Reshaping a nanobody against a GspH domain protein

Our target is the general secretion pathway GspH domain-containing protein of Desulfohalobium retbaense: MISSQGAELRSAVRSTRSHLMQARLEALKRYSTITFSLSQNGYNATNSDGNVLLFSKKFPRGVSAVVSSENEEFNFTPLGVVKNKNGRAKSFVFDVKNNKNDSVRMRISAAGNIKVMD

We start from this nanobody of 125 residues: QVQLVESGGGLVQTGGSLRLSCAASGRTDDIQNMGWFRQAPGKEREFVSSIQWIVGKTFYANSVKGRFTISRDNAKNTVYLQMNSLKAEDTAVYYCAAGTRPVVKGRPESYYDYWGQGTQVTVSS

Predicted structure:
């Protein structure tokens, strides 16, 4: 068995990508802003007024996100533009890592495209 | 299934500070939020502050914004309330609360499944 921690990392990245895509789709389909909040320990997504939770997910043990502060927030808007908390269109980049220093970088462009960077 | 134990209450003069702690034990894996409520004599219990457990997002009642700070230590299953610039109106029994549904905005008591016994905070003028 090689890289079981690597397999958990890749699985967590696939799940995170799927949840990011879900949040983007909900913003478009419901014409409402969806706020994605990311921390070292996991992430959630809520509507713009914070009354409806779409999901709340914890990373598996040994997997974490690299964030510049306690948490980072970004908004999937109804028109497809991704904005920071100050309302400015912005791309977001973060790493998801395991205890072996394997990491996978994810990028969400200001246009809403979500990529896993190999 | 979850037990909550508050500490740090006491008597303090107006303008002073106190730090409350609340340690959770038992089946804590499903906790999604923790928070603080307070009840003054003859009044209904009111929301003070809460924190989403996984992402750390915080919420405050308007009456305490800028004076109180909620924080957490996930490893110790403990939430803290730093209370600064205390006023006589802050006198109350402070209750720690935890729930298995994430509180996404200062939500009513029905979103909290577990409650502590309370700790008295008295602010004398």
């Amino acid at each position: 068995m090689i890289s079981s921690q690597g397999a958990e990392l890749r699985s967590a990245v696939r799940s995170t990508r799927s949840h990011l895509m879900q949040a983007r789709l909900e913003a478009l389909k419901r014409y409402s802003t969806i706020t994605f909040s990311l921390s070292q320990n996991g992430y959630n997504a809520t509507n713009s007024d914070g009354n409806v939770l779409l999901f709340s997910k914890k990373f598996p043990r040994g997997v974490s996100a690299v964030v510049s502060s306690e948490n980072e927030e970004f908004n999937f808007t109804p028109l497809g533009v991704v904005k920071n908390k100050n309302g400015r269109a912005k791309s977001f980049v973060f790493d998801v890592k395991n205890n072996k220093n394997d990491s996978v970088r994810m990028r969400i462009s200001a246009a809403g495209n979500i990529k896993v960077m190999d | 299934q979850v037990q909550l134990v508050e500490s740090g209450g006491g008597l303090v003069q107006t303008g002073g500070s106190l730090r409350l702690s609340c340690a959770a034990s038992g089946r804590t894996d499903d906790i999604q939020n923790m928070g603080w409520f307070r009840q003054a004599p003859g009044k209904e219990r009111e929301f003070v502050s809460s924190i989403q457990w996984i992402v750390g997002k915080t919420f405050y009642a308007n009456s305490v914004k800028g004076r109180f700070t909620i924080s957490r230590d996930n490893a110790k299953n403990t939430v803290y309330l730093q209370m600064n610039s205390l006023k006589a109106e802050d006198t109350a029994v402070y209750y720690c609360a935890a729930g298995t549904r994430p509180v996404v905005k200062g939500r009513p008591e029905s979103y909290y499944d577990y409650w502590g016994q309370g700790t008295q905070v008295t602010v004398s003028s």

Numbering runs sequentially along each chain, without an antibody scheme. The site is mostly strand surface, between target Ser37 and Lys58, plus Glu70, Asn71 and Glu73. All three CDR loops reach it, and the nanobody's framework Arg72 forms a salt bridge with target Glu70. Every structure and outcome here is a model's prediction, untested by experiment.

1. We begin in CDR3 with V104A/K105Y. Val104 rests against target Thr46 and Asn51, while Lys105 only grazes Asn51. The pair is predicted to help binding and becomes the current lead. Both new residues make hydrogen bonds involving backbone with target Asn51, and the contact with target Leu53 shifts from binder Pro102 to Gln32. A smaller residue 104 may let the loop settle closer, though we cannot divide the credit.

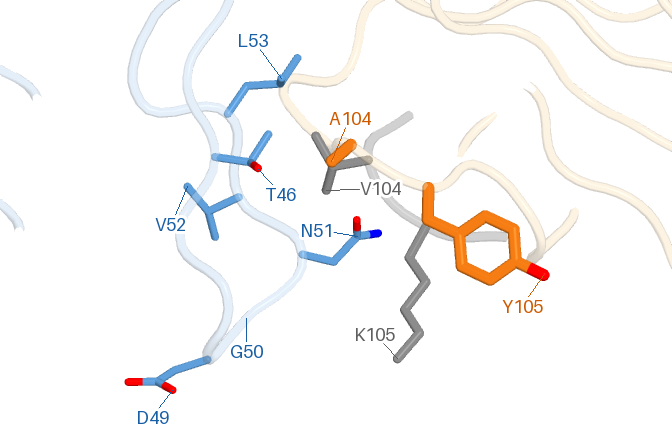
V104A/K105Y near target Thr46, Asn51 and Leu53, with old side chains gray, new ones orange and target residues blue. Throughout, dashed lines are the polar contacts of just the one model drawn; the text counts only contacts that most of the models share.

2. P108S replaces a CDR3 proline that has no lasting target contact. Of the two, the current lead is the better predicted binder, so it stays. Ser108 makes no contact either, but binder Gln32 and Pro102 lose their contacts with target Leu53, and Ala104 leaves target Thr46. Perhaps proline's rigidity helps position this version of the loop.

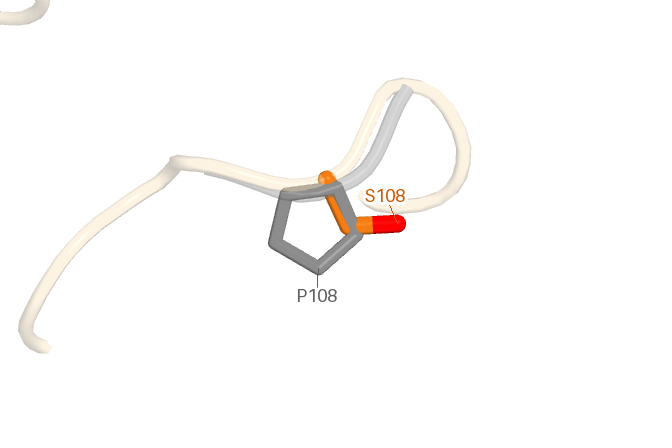
P108S, with the old binder laid onto the new pose and no target residue close enough to draw.

3. Q32L changes a CDR1 glutamine that lies against target Leu53 and hydrogen-bonds to target Ser56. In this model, it appears to leave the nanobody better at binding, and we keep it. Leu32 retains only the Leu53 contact, and binder Ile54 leaves target Lys57. Pairing two hydrophobic side chains is probably worth more than the lost hydrogen bond.

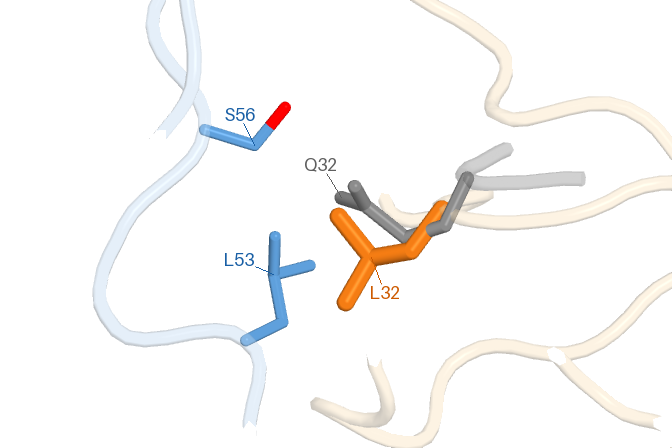
Q32L beside target Leu53 and Ser56.

4. L32V/Q52N shortens both the CDR1 residue touching target Leu53 and the CDR2 glutamine bonded to target Asn44. Predicted binding falls sharply, and we drop the pair. No reliable pose emerges, so we cannot read new contacts. Either side chain may now fall short of its partner.

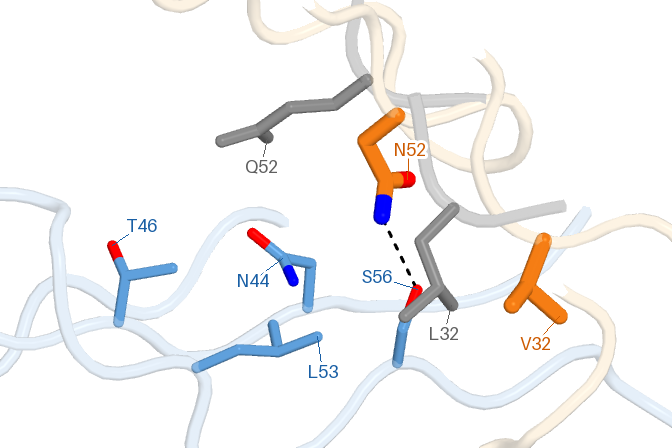
L32V/Q52N with target Asn44, Thr46, Leu53 and Ser56.

5. Consider L32F, which puts an aromatic ring where leucine meets target Leu53. Relative to the current lead, expected affinity is much lower, and Leu32 stays. The model cannot place this candidate with confidence. Hydrophobicity alone seems insufficient here, and the ring may be too bulky or too rigid.

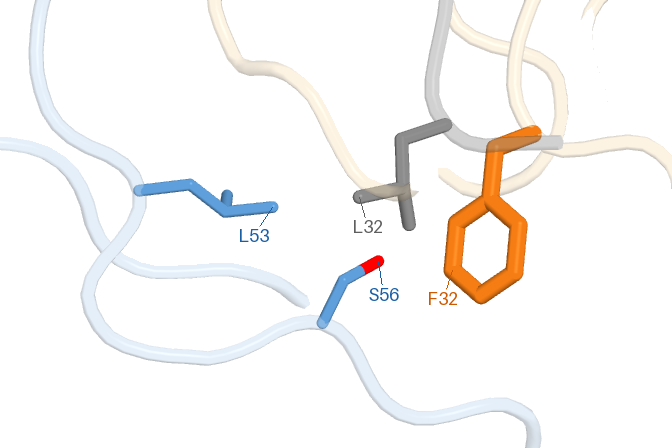
L32F beside target Leu53 and Ser56.

6. L32K/V55I/A104S/Y105F touches all three loops. Leu32 meets target Leu53, Val55 lies on target Ser37, Tyr43 and Asn44, Ala104 touches target Thr46, and both Ala104 and Tyr105 bond to target Asn51. The combination is predicted to hurt binding badly and is discarded. There is no trustworthy pose. A charge beside Leu53 is a plausible cause, but any of these replacements could contribute.

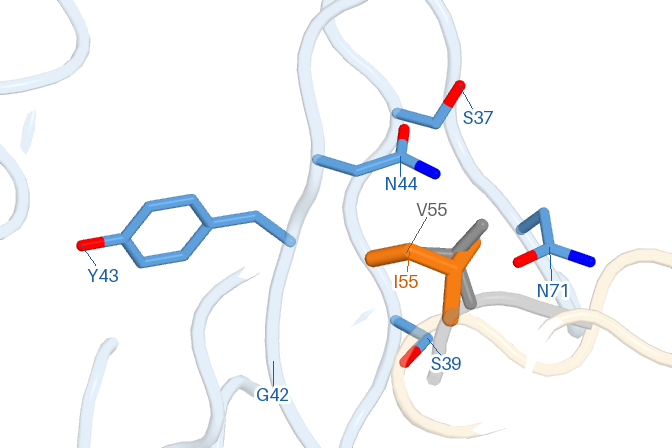
V55I among target Ser37, Ser39, Tyr43, Asn44 and Asn71.

7. G106A adds a methyl group at a CDR3 position with no stable target contact. Of the two, the candidate is the better predicted binder and takes the lead. Ala106 makes no contact either, and binder Tyr105 stops packing against target Asn51, so contacts do not explain the gain. Alanine allows fewer backbone shapes than glycine and may steady the loop.

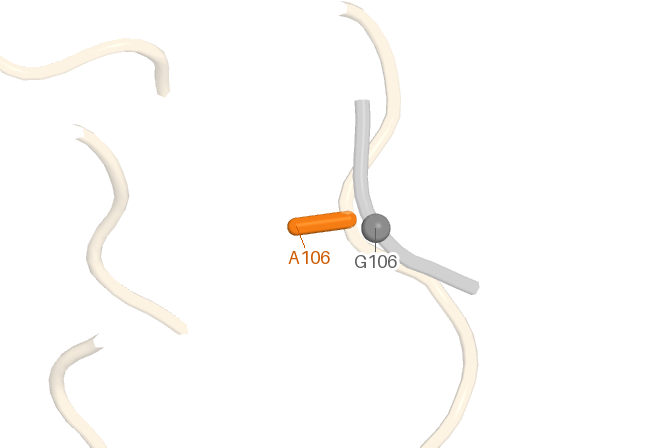
G106A, with no target residue close enough to draw.

8. L32Q returns glutamine to the position facing target Leu53. In this model, it appears to leave the nanobody worse at binding, so we keep leucine. Gln32 still touches Leu53, without recovering its bond to target Ser56. Again, a polar amide seems the poorer partner for that hydrophobic side chain.

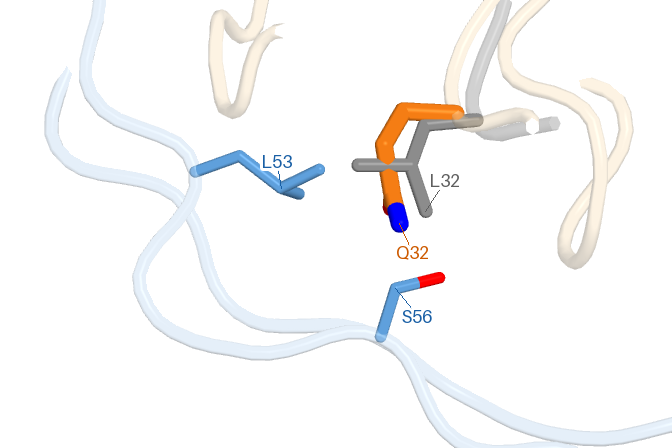
L32Q beside target Leu53 and Ser56.

9. I54T/K57I alters CDR2. Ile54 sits against target Gly42 and Lys58 and has a backbone hydrogen bond to target Ser39, while binder Lys57 forms a salt bridge with target Glu73. Predicted binding is greatly reduced, and the current lead stands. The pose is too uncertain to interpret. Isoleucine cannot make that salt bridge and threonine makes position 54 more polar, so either could be responsible.

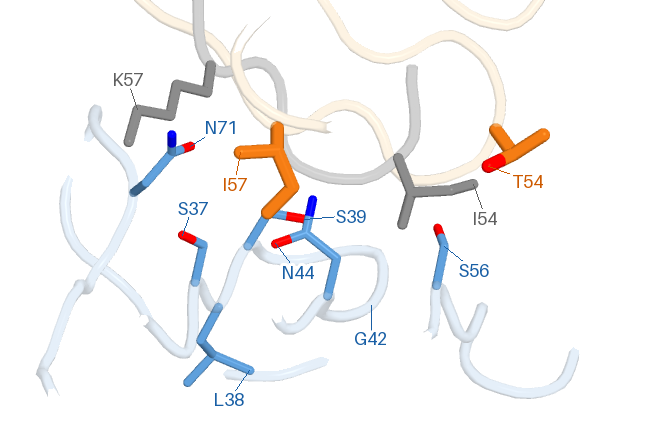
I54T/K57I with target Ser37, Ser39, Gly42, Asn44, Ser56 and Asn71.

10. Consider V55T/P102F/A104V/Y111F. Val55 lies on target Ser37, Tyr43 and Asn44, and Pro102 pairs its backbone with that of target Leu53. Ala104 contacts target Thr46 and Asn51, and Tyr111 just brushes Asn51. Expected affinity is far lower, and nothing carries forward. The model finds no convincing placement. Extra bulk at 102 and 104 might disrupt the backbone bonds, but no single replacement can be blamed.

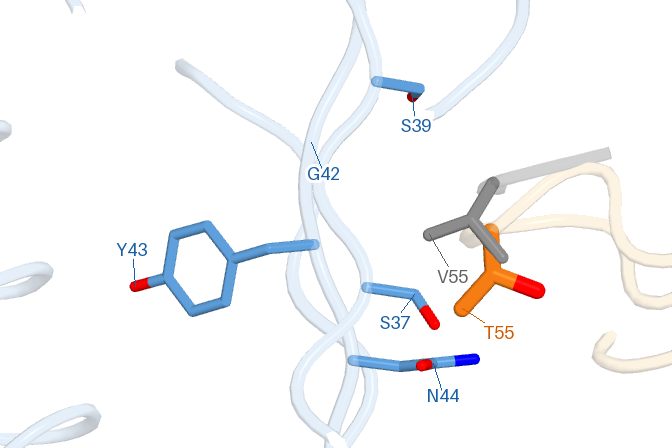
V55T near target Ser37, Tyr43 and Asn44, with the candidate laid onto the earlier design's pose.

11. P108S/D113A changes two CDR3 residues, neither in steady contact with the target. The pair is predicted neither to help nor to hurt binding appreciably, so the current lead remains. The new residues make no steady contacts either. The earlier cost of Ser108 may depend on its surroundings, or Ala113 may offset it.

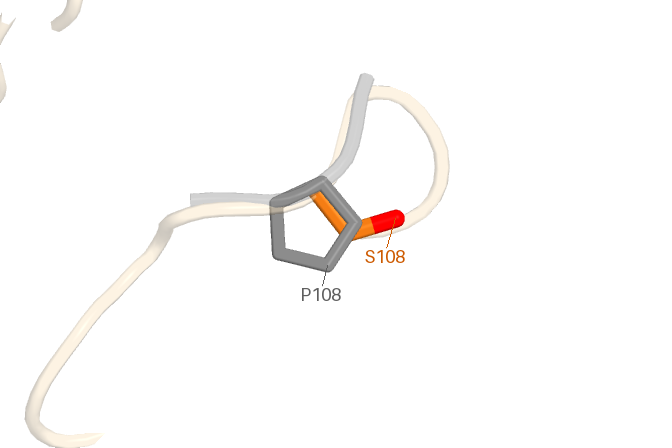
P108S, with no target residue near enough to show.

12. In I54N/Y105F, the outgoing Ile54 touches target Gly42 and Lys58, and Tyr105 has a backbone hydrogen bond to target Asn51. Of the two, the current lead is expected to bind better, and it stays. Phe105 keeps that bond. Asn54 keeps the bond to target Ser39 but trades Gly42 and Lys58 for a hydrogen bond to target Ser56 and contact with target Lys57. The lost nonpolar packing is the likelier cause, though it is not isolated.

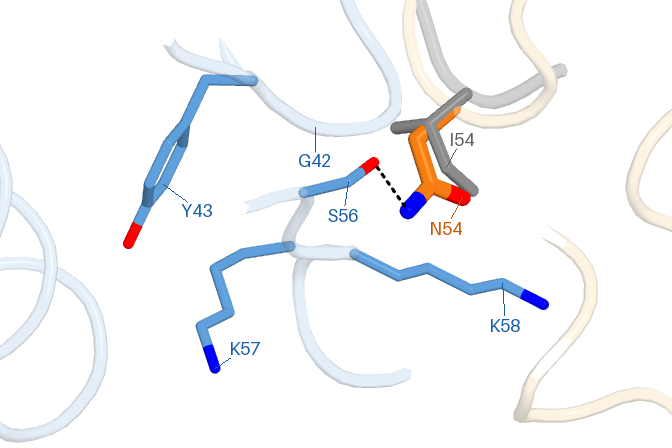
I54N with target Gly42, Ser56, Lys57 and Lys58.

13. I54V/P108S/Y111D/D113A trims the isoleucine on target Gly42 and Lys58 and changes three CDR3 residues, of which only Tyr111 even brushes the target, at Asn51. In this model, the set appears to improve binding, and all four replacements carry forward. Val54 keeps isoleucine's contacts, while the other three have no steady ones. Since P108S/D113A was about neutral, Val54 or Asp111 probably matters, but the contacts do not tell us why.

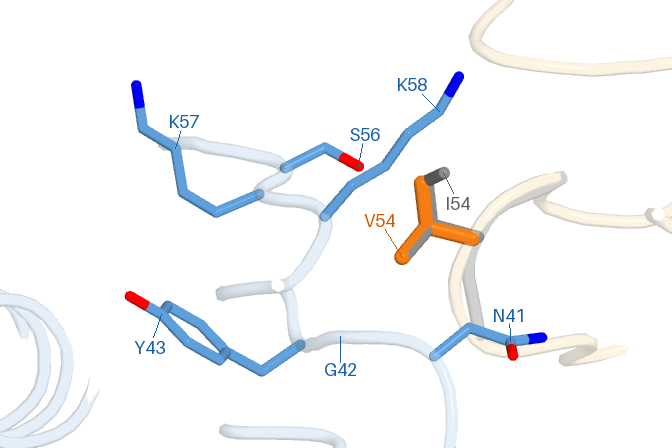
I54V with target Gly42, Tyr43, Lys57 and Lys58.

14. V55A/P102R shrinks the valine on target Ser37, Tyr43 and Asn44 and replaces the proline bonded to target Leu53's backbone. Predicted binding is reduced, and we set the pair aside. Both positions keep their partners. Arg102 adds a hydrogen bond to target Leu54's backbone and binder Arg72 adds one to target Ser39, while binder Lys57 loses packing against target Glu73. The new bonds may not repay a smaller nonpolar surface or a looser loop.

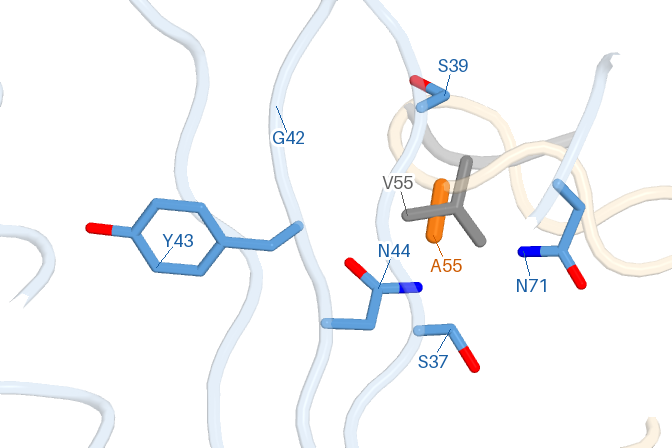
V55A among target Ser37, Ser39, Tyr43, Asn44 and Asn71.

15. Consider A104T, at the alanine that nestles against target Thr46 and Asn51 and pairs its backbone with Asn51's. Expected affinity is much lower, so alanine stays. Thr104 keeps the packing and gains a hydrogen bond to target Val52's backbone, but loses the backbone-to-backbone bond with Asn51. A branch so near the main chain may prevent that close approach.

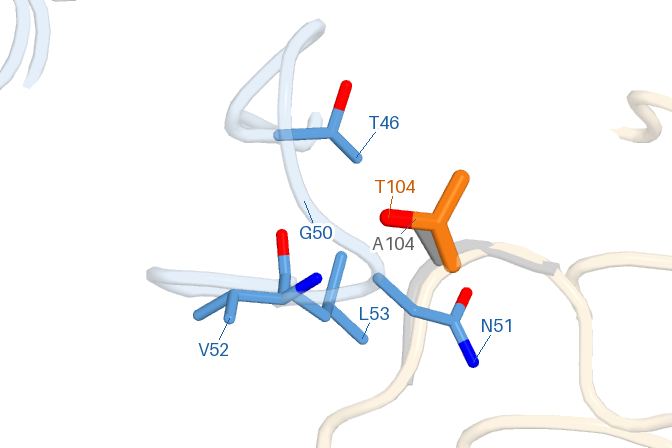
A104T with target Thr46, Asn51, Val52 and Leu53.

16. V54I/A104P restores isoleucine where valine meets target Gly42 and Lys58, and puts proline where alanine bonds to target Asn51. The pair is predicted to hurt binding severely and is dropped. Ile54 makes the same contacts as valine. Pro104 touches more of the target, adding Val52 and Leu53, but loses the hydrogen bonds to Asn51. Proline has no backbone NH to donate, which makes it the stronger suspect.

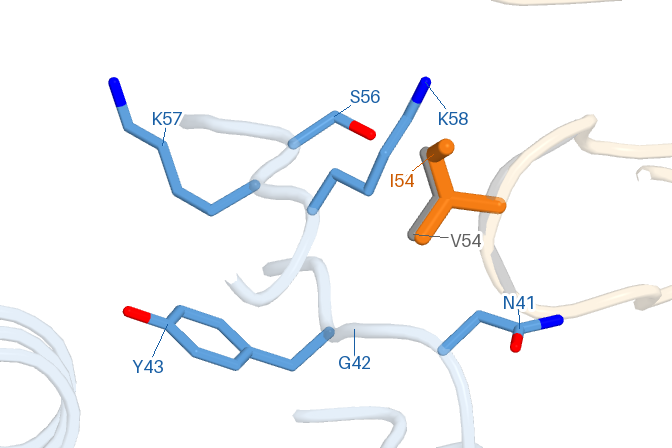
V54I with target Gly42, Tyr43, Lys57 and Lys58.

17. A104L lengthens the side chain resting on target Thr46 and Asn51. Of the two, the current lead is the better predicted binder and is retained. Leu104 keeps the bonds to Asn51 and also reaches target Ser48, so no lost contact explains the decline. Its bulk may suit this polar patch poorly, while the preserved bonds may be why it costs less than threonine.

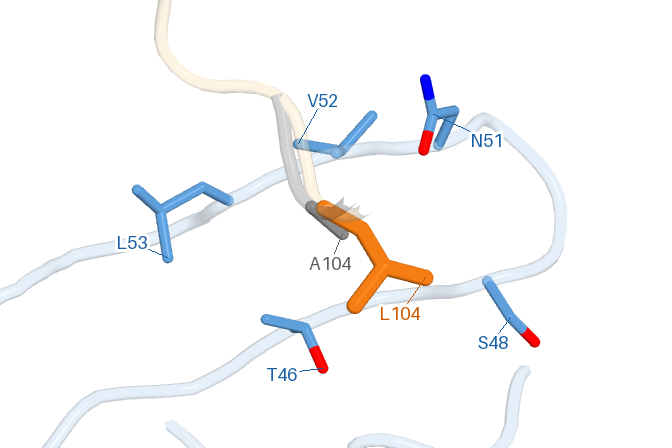
A104L with target Thr46, Ser48, Asn51, Val52 and Leu53.

18. Y105H changes the ring on a residue that has a backbone hydrogen bond to target Asn51. In this model, it appears to leave the nanobody no better or worse at binding, and we stay with tyrosine. His105 makes the same bond, suggesting that the choice of ring matters little.

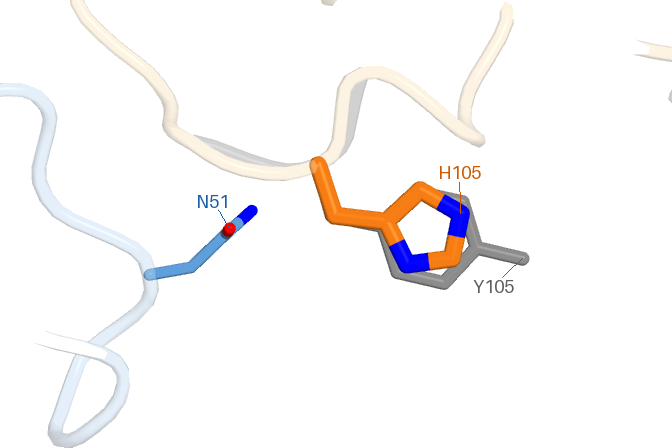
Y105H beside target Asn51.

The best design overall is candidate 13, which carries Q32L/I54V/V104A/K105Y/G106A/P108S/Y111D/D113A. It has a confidently modelled interface and is predicted to bind far better than the start.

Its sequence is: QVQLVESGGGLVQTGGSLRLSCAASGRTDDILNMGWFRQAPGKEREFVSSIQWVVGKTFYANSVKGRFTISRDNAKNTVYLQMNSLKAEDTAVYYCAAGTRPVAYARSESDYAYWGQGTQVTVSS

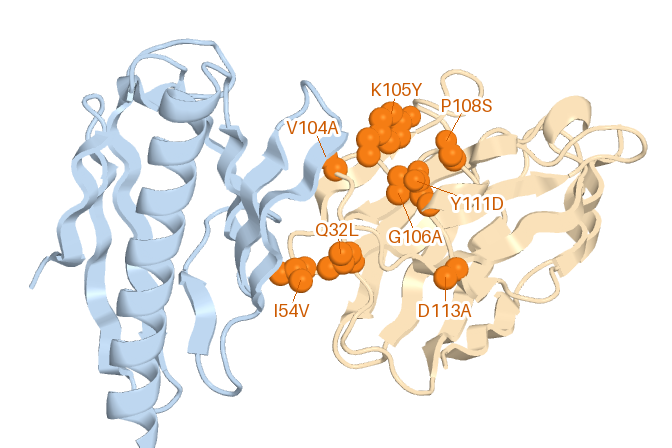
The final complex, with the target pale blue, the binder pale orange and side chains that differ from the start as orange spheres.

So what does this target want from a binder? The predictions favor leucine at binder position 32, against target Leu53, over both glutamine and phenylalanine. In CDR3 they favor backbone pairing, with Pro102 bonded to target Leu53 and a small alanine at 104 bonded to target Asn51. Tyrosine or histidine serves at 105, and alanine is preferred to glycine at 106.

In CDR2, the favored designs have valine or isoleucine at 54, against target Gly42 and Lys58, and valine at 55, against target Ser37, Tyr43 and Asn44. They also keep binder Gln52 bonded to target Asn44, and the salt bridges from binder Lys57 and Arg72 to target Glu73 and Glu70. That evidence is less direct, since the CDR2 residues change only in combinations and Arg72 never changes.

The predictions argue against enlarging or branching position 104, and probably against proline there or polar residues at 54. Above all, they favor a close fit over added contacts, since several candidates gain a hydrogen bond or touch more of the target and are still expected to bind worse.